Researcher: A binder must repay the cost of stripping water from polar side chains while fitting closely against greasy ones, and this site offers both. The target is a response regulator receiver from Chloroflexaceae, possibly one domain of a larger protein, and the binder is a nanobody, numbered sequentially along its chain.

The target sequence is MADSDILLIEDSPSQALNFRLMLERAGYQVQVAPDGLTGWRTARTQLPRMILLDIDLPALDGFQVLSRLKRDQQTRNIPVVMLTHRDRIDSVQRALDLGANDYLFKDDVPYELLNVVSQILALSGQE

The starting nanobody is QVQLVESGGGLVQPGGSLRLSCVASGFTLDDSRVNWFRQAPGKEREFVAGVSFLTNILYYADSVKGRFTVSRDDAKNTVYLQMNSLKPEDTGVYYCKRTEAFSGEVLWGQGTQVTVSS

Folding the sequences together gives this model.
């Protein structure tokens, strides 16, 4: 079993702390990467059970990170859920076309994140 | 005018079944995330079940897994919640919430009452 269940790639320290606490209270082990490049390197070395990936990242944006993860043999089977603000037009279709497993708007996180995480981890355990 | 309308609630004995409907008017649900929430008296609204955007991944709260089934009928512009093996703790007002895939725009229904009592 990996040292972390979830890799959270999020550049906002306050949002990262908020999401991490929510997930840790639910019993998940969470690692945070503050940018896309660090996130991609961490995914390759730690091989988390799943990734929560912010689209709006410095250096490599979230779509670039997603593309790299899904092209890399070591990481392409790690499920990815994208997170974004509502002001991103057409982002859902693009994320799913690049291989994301789901997509969640940040305003919905308080209501939906834990159920999304639980189901995604359950599905990845079956494969 | 755009709206979501829930229906199918009612009074039922423990162990019974109900099927709730969430019907969209004035827009299509095709690409939307649609979730069911419920609110028991004196409690906060909680997630029950839902269907993801485009991929049709189905999500269930632990308290309803194996008893409730969510489904979508795009031809009828409707999402259903089939509730089996109902328990008194399932009592509450059930709401559907739609989140639009491209804009993230949220719309709530008015709710339908479900009461489970012997």
């Amino acid at each position: 079993m990996a040292d972390s269940d979830i890799l959270l790639i999020e550049d906002s320290p306050s949002q990262a702390l908020n999401f991490r606490l929510m997930l840790e209270r639910a019993g998940y082990q969470v690692q945070v990467a503050p940018d896309g490049l660090t996130g991609w390197r961490t995914a390759r070395t730690q091989l988390p059970r799943m990734i929560l990936l912010d689209i709006d990242l410095p250096a490599l944006d979230g779509f670039q990170v997603l593309s790299r993860l899904k092209r890399d043999q070591q990481t392409r089977n790690i499920p990815v859920v994208m997170l974004t603000h509502r002001d991103r037009i057409d982002s859902v279709q693009r994320a799913l076309d690049l291989g994301a497993n789901d997509y969640l708007f940040k305003d919905d996180v308080p209501y939906e994140l834990l159920n999304v995480v639980s189901q995604i981890l359950a599905l990845s355990g079956q494969e | 005018q755009v709206q979501l309308v829930e229906s199918g609630g009612g009074l039922v004995q423990p162990g019974g079944s109900l099927r709730l409907s969430c019907v969209a008017s004035g827009f299509t649900l095709d690409d939307s995330r649609v979730n069911w929430f419920r609110q028991a008296p004196g409690k906060e609204r909680e997630f029950v079940a839902g269907v993801s955007f485009l991929t049709n991944i189905l999500y269930y709260a632990d308290s309803v897994k194996g008893r409730f089934t969510v489904s979508r009928d795009d031809a009828k512009n409707t999402v259903y919640l089939q509730m089996n093996s109902l328990k008194p703790e399932d009592t509450g007002v059930y709401y559907c919430k739609r989140t639009e895939a491209f804009s993230g725009e949220v719309l709530w229904g008015q709710g339908t009452q479900v009461t489970v009592s012997s």

Modeller: Every structure and change in binding here is predicted rather than measured. The starting design has no reliable pose on the target. Each step is compared with the best design so far.

Researcher: True or false: editing the binder's Thr55 to Val, in CDR2, weakens binding.

Modeller: True, it is predicted to bind more weakly. A methyl replaces a hydroxyl, but neither version docks convincingly, so no contact explains the loss.

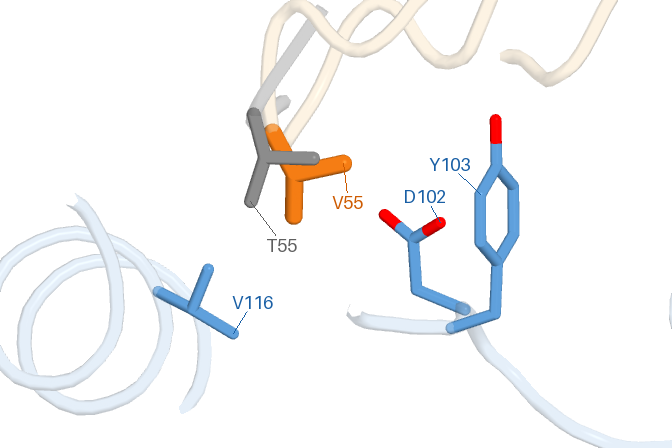
Thr55 to Val near target Asp102, Tyr103 and Val116, with the old binder laid onto the new pose, the old side chain gray, the new one orange and target residues blue. Each close-up shows one of several predicted models, with close polar atoms joined by dashes; the description keeps to bonds found in a majority of the models.

Researcher: Does Ser52 to Pro, also in CDR2, tighten or loosen the complex?

Modeller: It loosens the modelled complex. Proline restricts the backbone and removes hydrogen-bond donors, though without a settled pose that is only a possible cause.

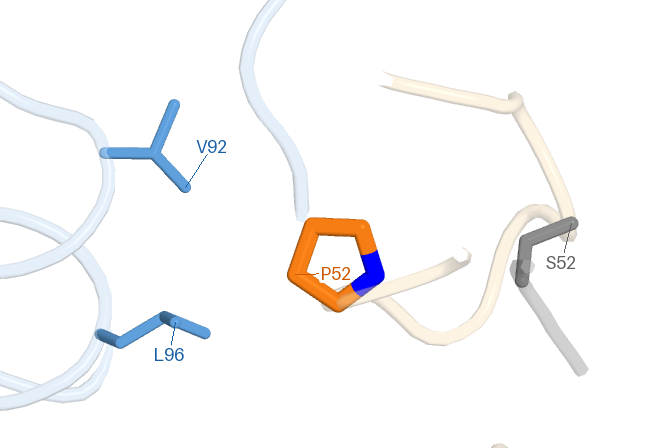
Ser52 to Pro near target Val92 and Leu96, with the old binder laid onto the new pose.

Researcher: Would Leu54 to Ile, in the same loop, be preferred?

Modeller: No, the starting design is predicted to bind better. The branch moves closer to the backbone, and the binder's placement stays uncertain.

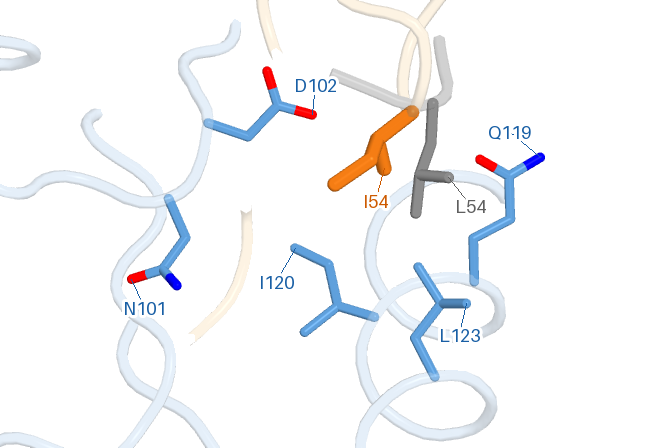
Leu54 to Ile near target Asp102, Gln119 and Leu123, with the old binder laid onto the new pose.

Researcher: Does Ile57 to Leu, further along CDR2, improve complementarity?

Modeller: No, computed binding worsens. This too changes shape without changing size, and there are no trustworthy contacts to interpret.

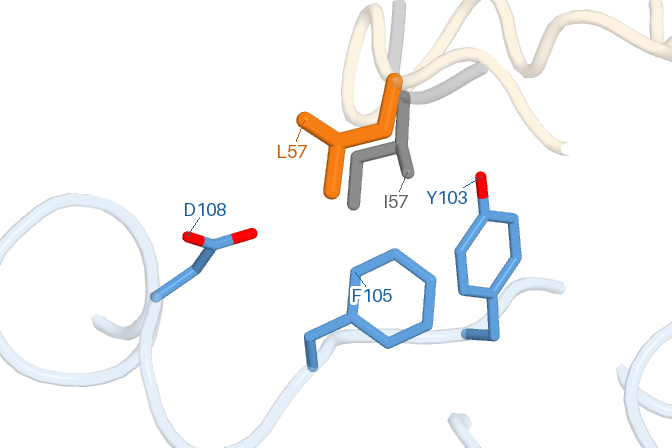
Ile57 to Leu near target Tyr103, Phe105 and Asp108, with the old binder laid onto the new pose.

Researcher: Is Arg33 to Leu, in CDR1, worth synthesizing for tighter binding?

Modeller: No, it is expected to bind worse. A positive charge gives way to a hydrocarbon, but with docking unresolved I cannot name a lost partner.

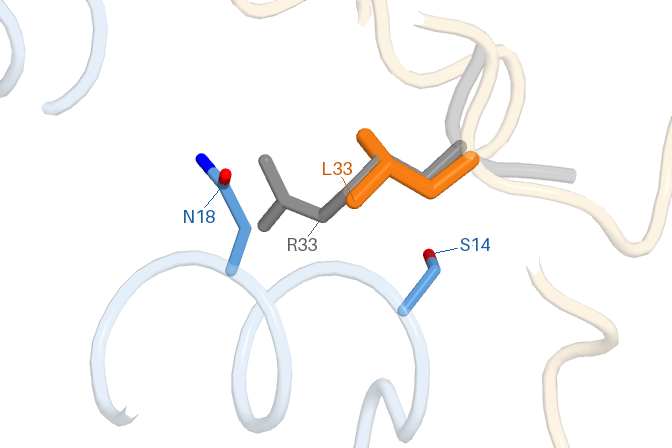
Arg33 to Leu near target Ser14 and Asn18, with the old binder laid onto the new pose.

Researcher: Does Lys97 to Gly, at the base of CDR3, make the association less stable?

Modeller: Yes, it is less stable in the model. Glycine removes the charged side chain and frees the backbone. Neither version has a dependable pose to show which matters.

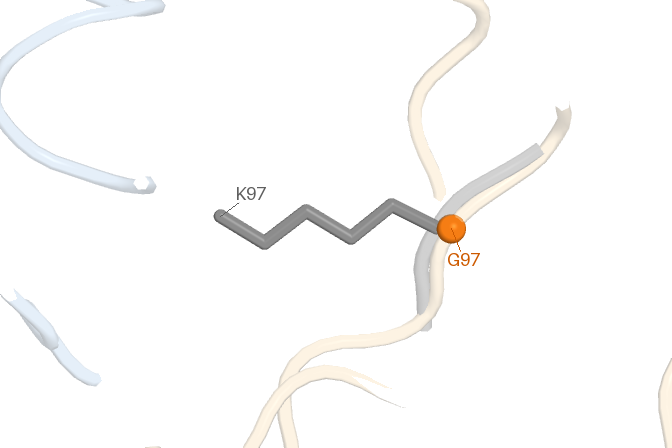
Lys97 to Gly, with the old binder laid onto the new pose and no target residue close enough to draw.

Researcher: True or false: Leu54 to His in CDR2, together with Ala101 to Val in CDR3, makes a weaker binder.

Modeller: True, predicted binding weakens. One position becomes more polar and the other bulkier, and their effects cannot be separated. The pose remains uncertain, and the starting sequence is still the best design so far.

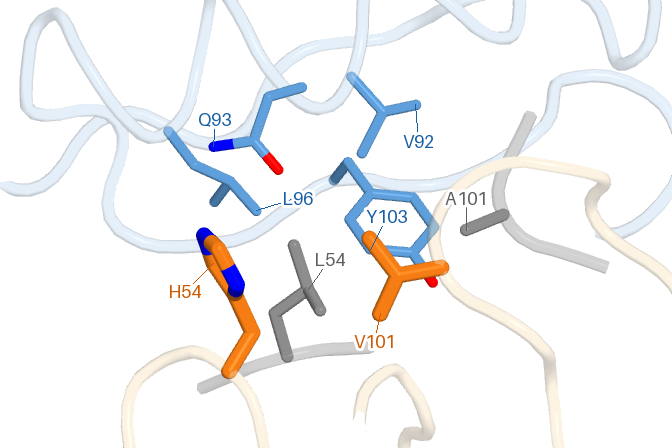
The Leu54 to His and Ala101 to Val edits, with target Val92, Gln93, Leu96 and Tyr103.

Researcher: Does Ser52 to Asn tighten or loosen the complex?

Modeller: It tightens the modelled complex greatly, and the edit is carried forward. A credible pose appears, with the binder's Asn52 hydrogen bonding to Asp102 on a target strand. The amide reaches further than serine's hydroxyl and offers donors that proline lacks, which may help it fix CDR2 against the strand.

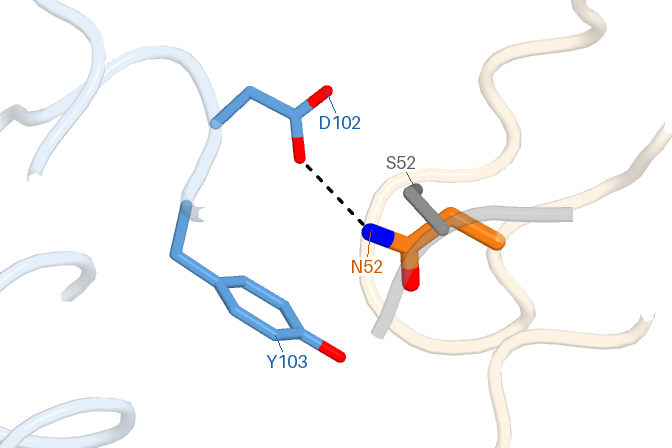
Ser52 to Asn, with target Asp102 and Tyr103.

Researcher: With Asn52 in place, would Thr55 to Val be preferred over the best design so far?

Modeller: Yes, it is predicted to bind better, and it is kept. Threonine only grazes the target's Leu96, Asn101 and Asp102, whereas valine rests against Leu96, a greasy helix residue. The binder's Ile57 loses its packing against target Asp102, yet the balance is favorable. The same edit does worse in the starting design, so its benefit probably depends on a pose that brings it to Leu96.

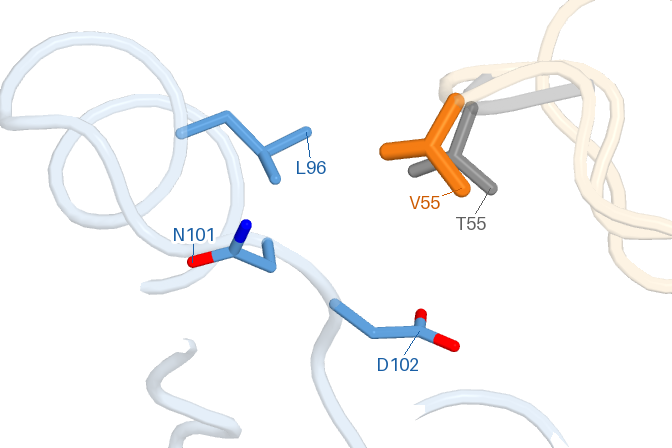
Thr55 to Val, with target Leu96, Asn101 and Asp102.

Researcher: Does Asp30 to Ile, in CDR1, improve complementarity?

Modeller: No, computed binding becomes far worse and the pose is no longer reliable. The binder's Asp30 has no lasting contact with the target, so the contacts do not explain this. It may support the loop's shape.

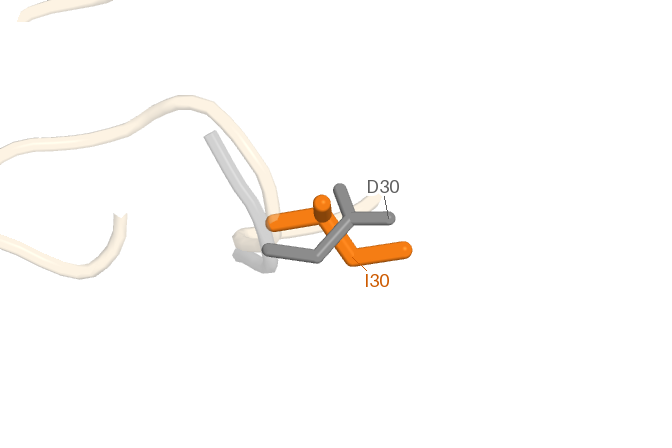
Asp30 to Ile, with no target residue close enough to draw.

Researcher: Is a variant with Lys97 to Gly and Glu105 to Arg, both in CDR3, worth synthesizing?

Modeller: No, it is expected to bind far worse, and it loses its defined pose. The binder's Lys97 forms salt bridges with target Asp108 and Glu112, despite lying near the positive Arg86. The binder's Glu105 just brushes that same target arginine. Glycine cannot make those bridges, and a new arginine might repel Arg86. Either could contribute, since the edits come together.

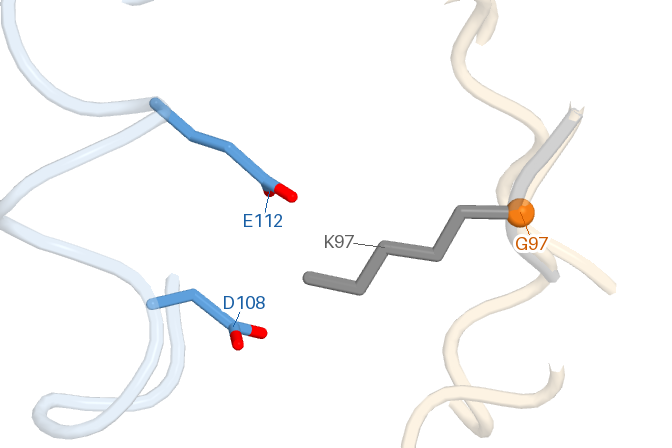
Lys97 to Gly, with target Asp108 and Glu112 and the variant laid onto the earlier design's pose.

Researcher: Does Arg33 to Asp make the association less stable?

Modeller: Yes, the predicted association is much less stable, with no convincing pose left. The binder's Arg33 makes a salt bridge with target Asp102 and a hydrogen bond to the backbone of target Tyr103. Aspartate is shorter and would bring negative charge toward an acid. Leucine's earlier result also fits a need for arginine's charge and donors, though that comparison lacks a pose.

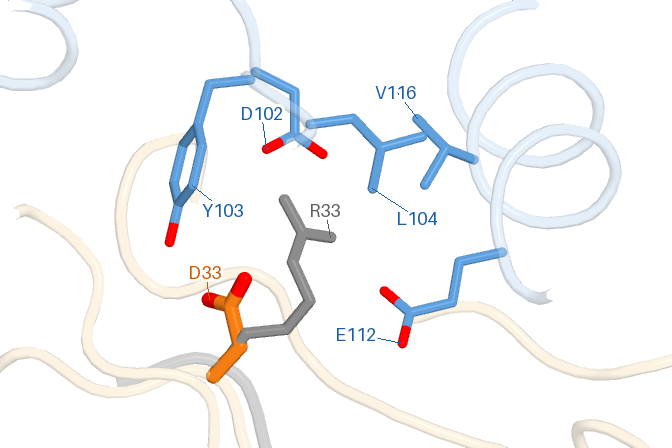
Arg33 to Asp, with target Asp102, Tyr103 and Glu112 and the variant laid onto the earlier design's pose.

Researcher: True or false: Leu54 to Ile weakens the best design so far.

Modeller: False; its predicted binding barely shifts, and leucine stays. The binder's Leu54 lies against target Leu96, which isoleucine touches only lightly. That looser fit appears to cost little in this pose.

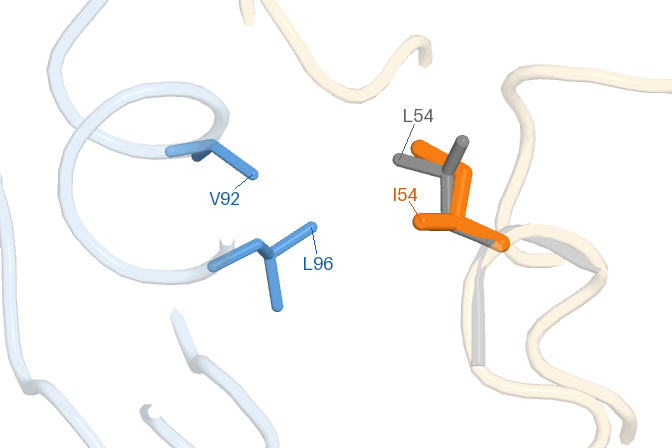
Leu54 to Ile, with target Val92 and Leu96.

Researcher: Do Val55 to Ile in CDR2 and Phe102 to Tyr in CDR3 together tighten or loosen the complex?

Modeller: They tighten the modelled complex, and both are carried forward. The larger Ile55 keeps valine's contact with target Leu96 and also reaches target Asp102. The binder's Tyr102 packs against target Gln93 as phenylalanine does, and its hydroxyl allows an added hydrogen bond to that residue. Meanwhile the binder's Asn52 gives up its bond to target Asp102 and instead bonds to and rests on target Tyr103. Neither edit can be credited alone.

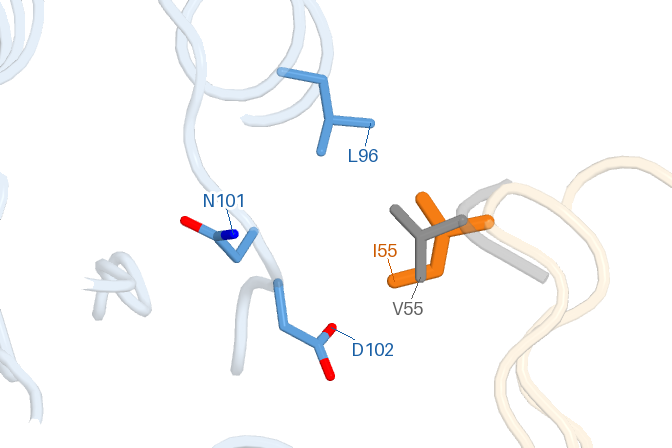
Val55 to Ile, with target Leu96, Asn101 and Asp102.

Researcher: Would Ile57 to Leu now be preferred over the best design so far?

Modeller: No, neither is predicted to bind better, so isoleucine stays. The binder's Ile57 sits against Gln119 and Leu123 on a target helix. Leucine only skims those, along with the target's Asn101, Asp102 and Ile120. Wider, lighter contact may offset the lost packing.

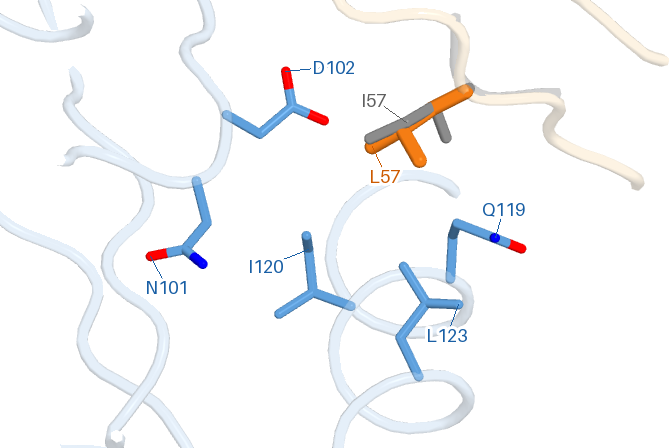
Ile57 to Leu, with target Asn101, Asp102, Gln119, Ile120 and Leu123.

Researcher: Which design is best overall?

Modeller: The one carrying Ser52 to Asn, Thr55 to Ile by way of Val, and Phe102 to Tyr. It is predicted to bind far better than the start, with moderate confidence in its interface.

Its sequence is QVQLVESGGGLVQPGGSLRLSCVASGFTLDDSRVNWFRQAPGKEREFVAGVNFLINILYYADSVKGRFTVSRDDAKNTVYLQMNSLKPEDTGVYYCKRTEAYSGEVLWGQGTQVTVSS

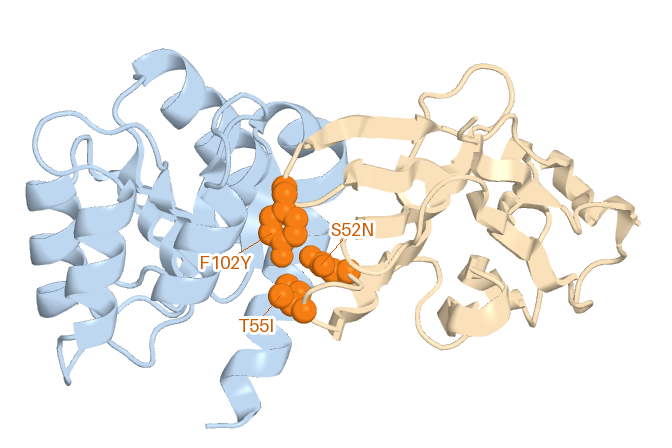
The whole final complex, with the target pale blue, the binder pale orange and the side chains that differ from the start as orange spheres.

Researcher: What does this target want from a binder?

Modeller: The predictions favor polar partners for the target's strand at Asp102 and Tyr103, supplied by the binder's Arg33, Asn52 and Tyr59. Asn52 brings the largest gain from a single edit. The target's acidic Asp108 and Glu112 suit a positive side chain at binder position 97, with the binder's Asn35 also hydrogen bonding to Glu112.

Around these, the predictions favor aliphatic side chains at binder positions 54 and 55 for target Leu96, and at 57 for target Gln119 and Leu123. Leucine and isoleucine do about equally well at 54 and 57 once the binder is docked. Tyrosine at binder position 102 suits target Gln93, although its support comes from a paired edit. The binder's framework Phe37 covers target Tyr111 and Glu112, and its Phe47 meets target Asn115.

On the binder, the predictions argue against removing or reversing the charge at 33, proline at 52, and glycine at 97, alone or with arginine at 105. They also disfavor isoleucine in place of Asp30, even though that residue makes no steady contact with the target.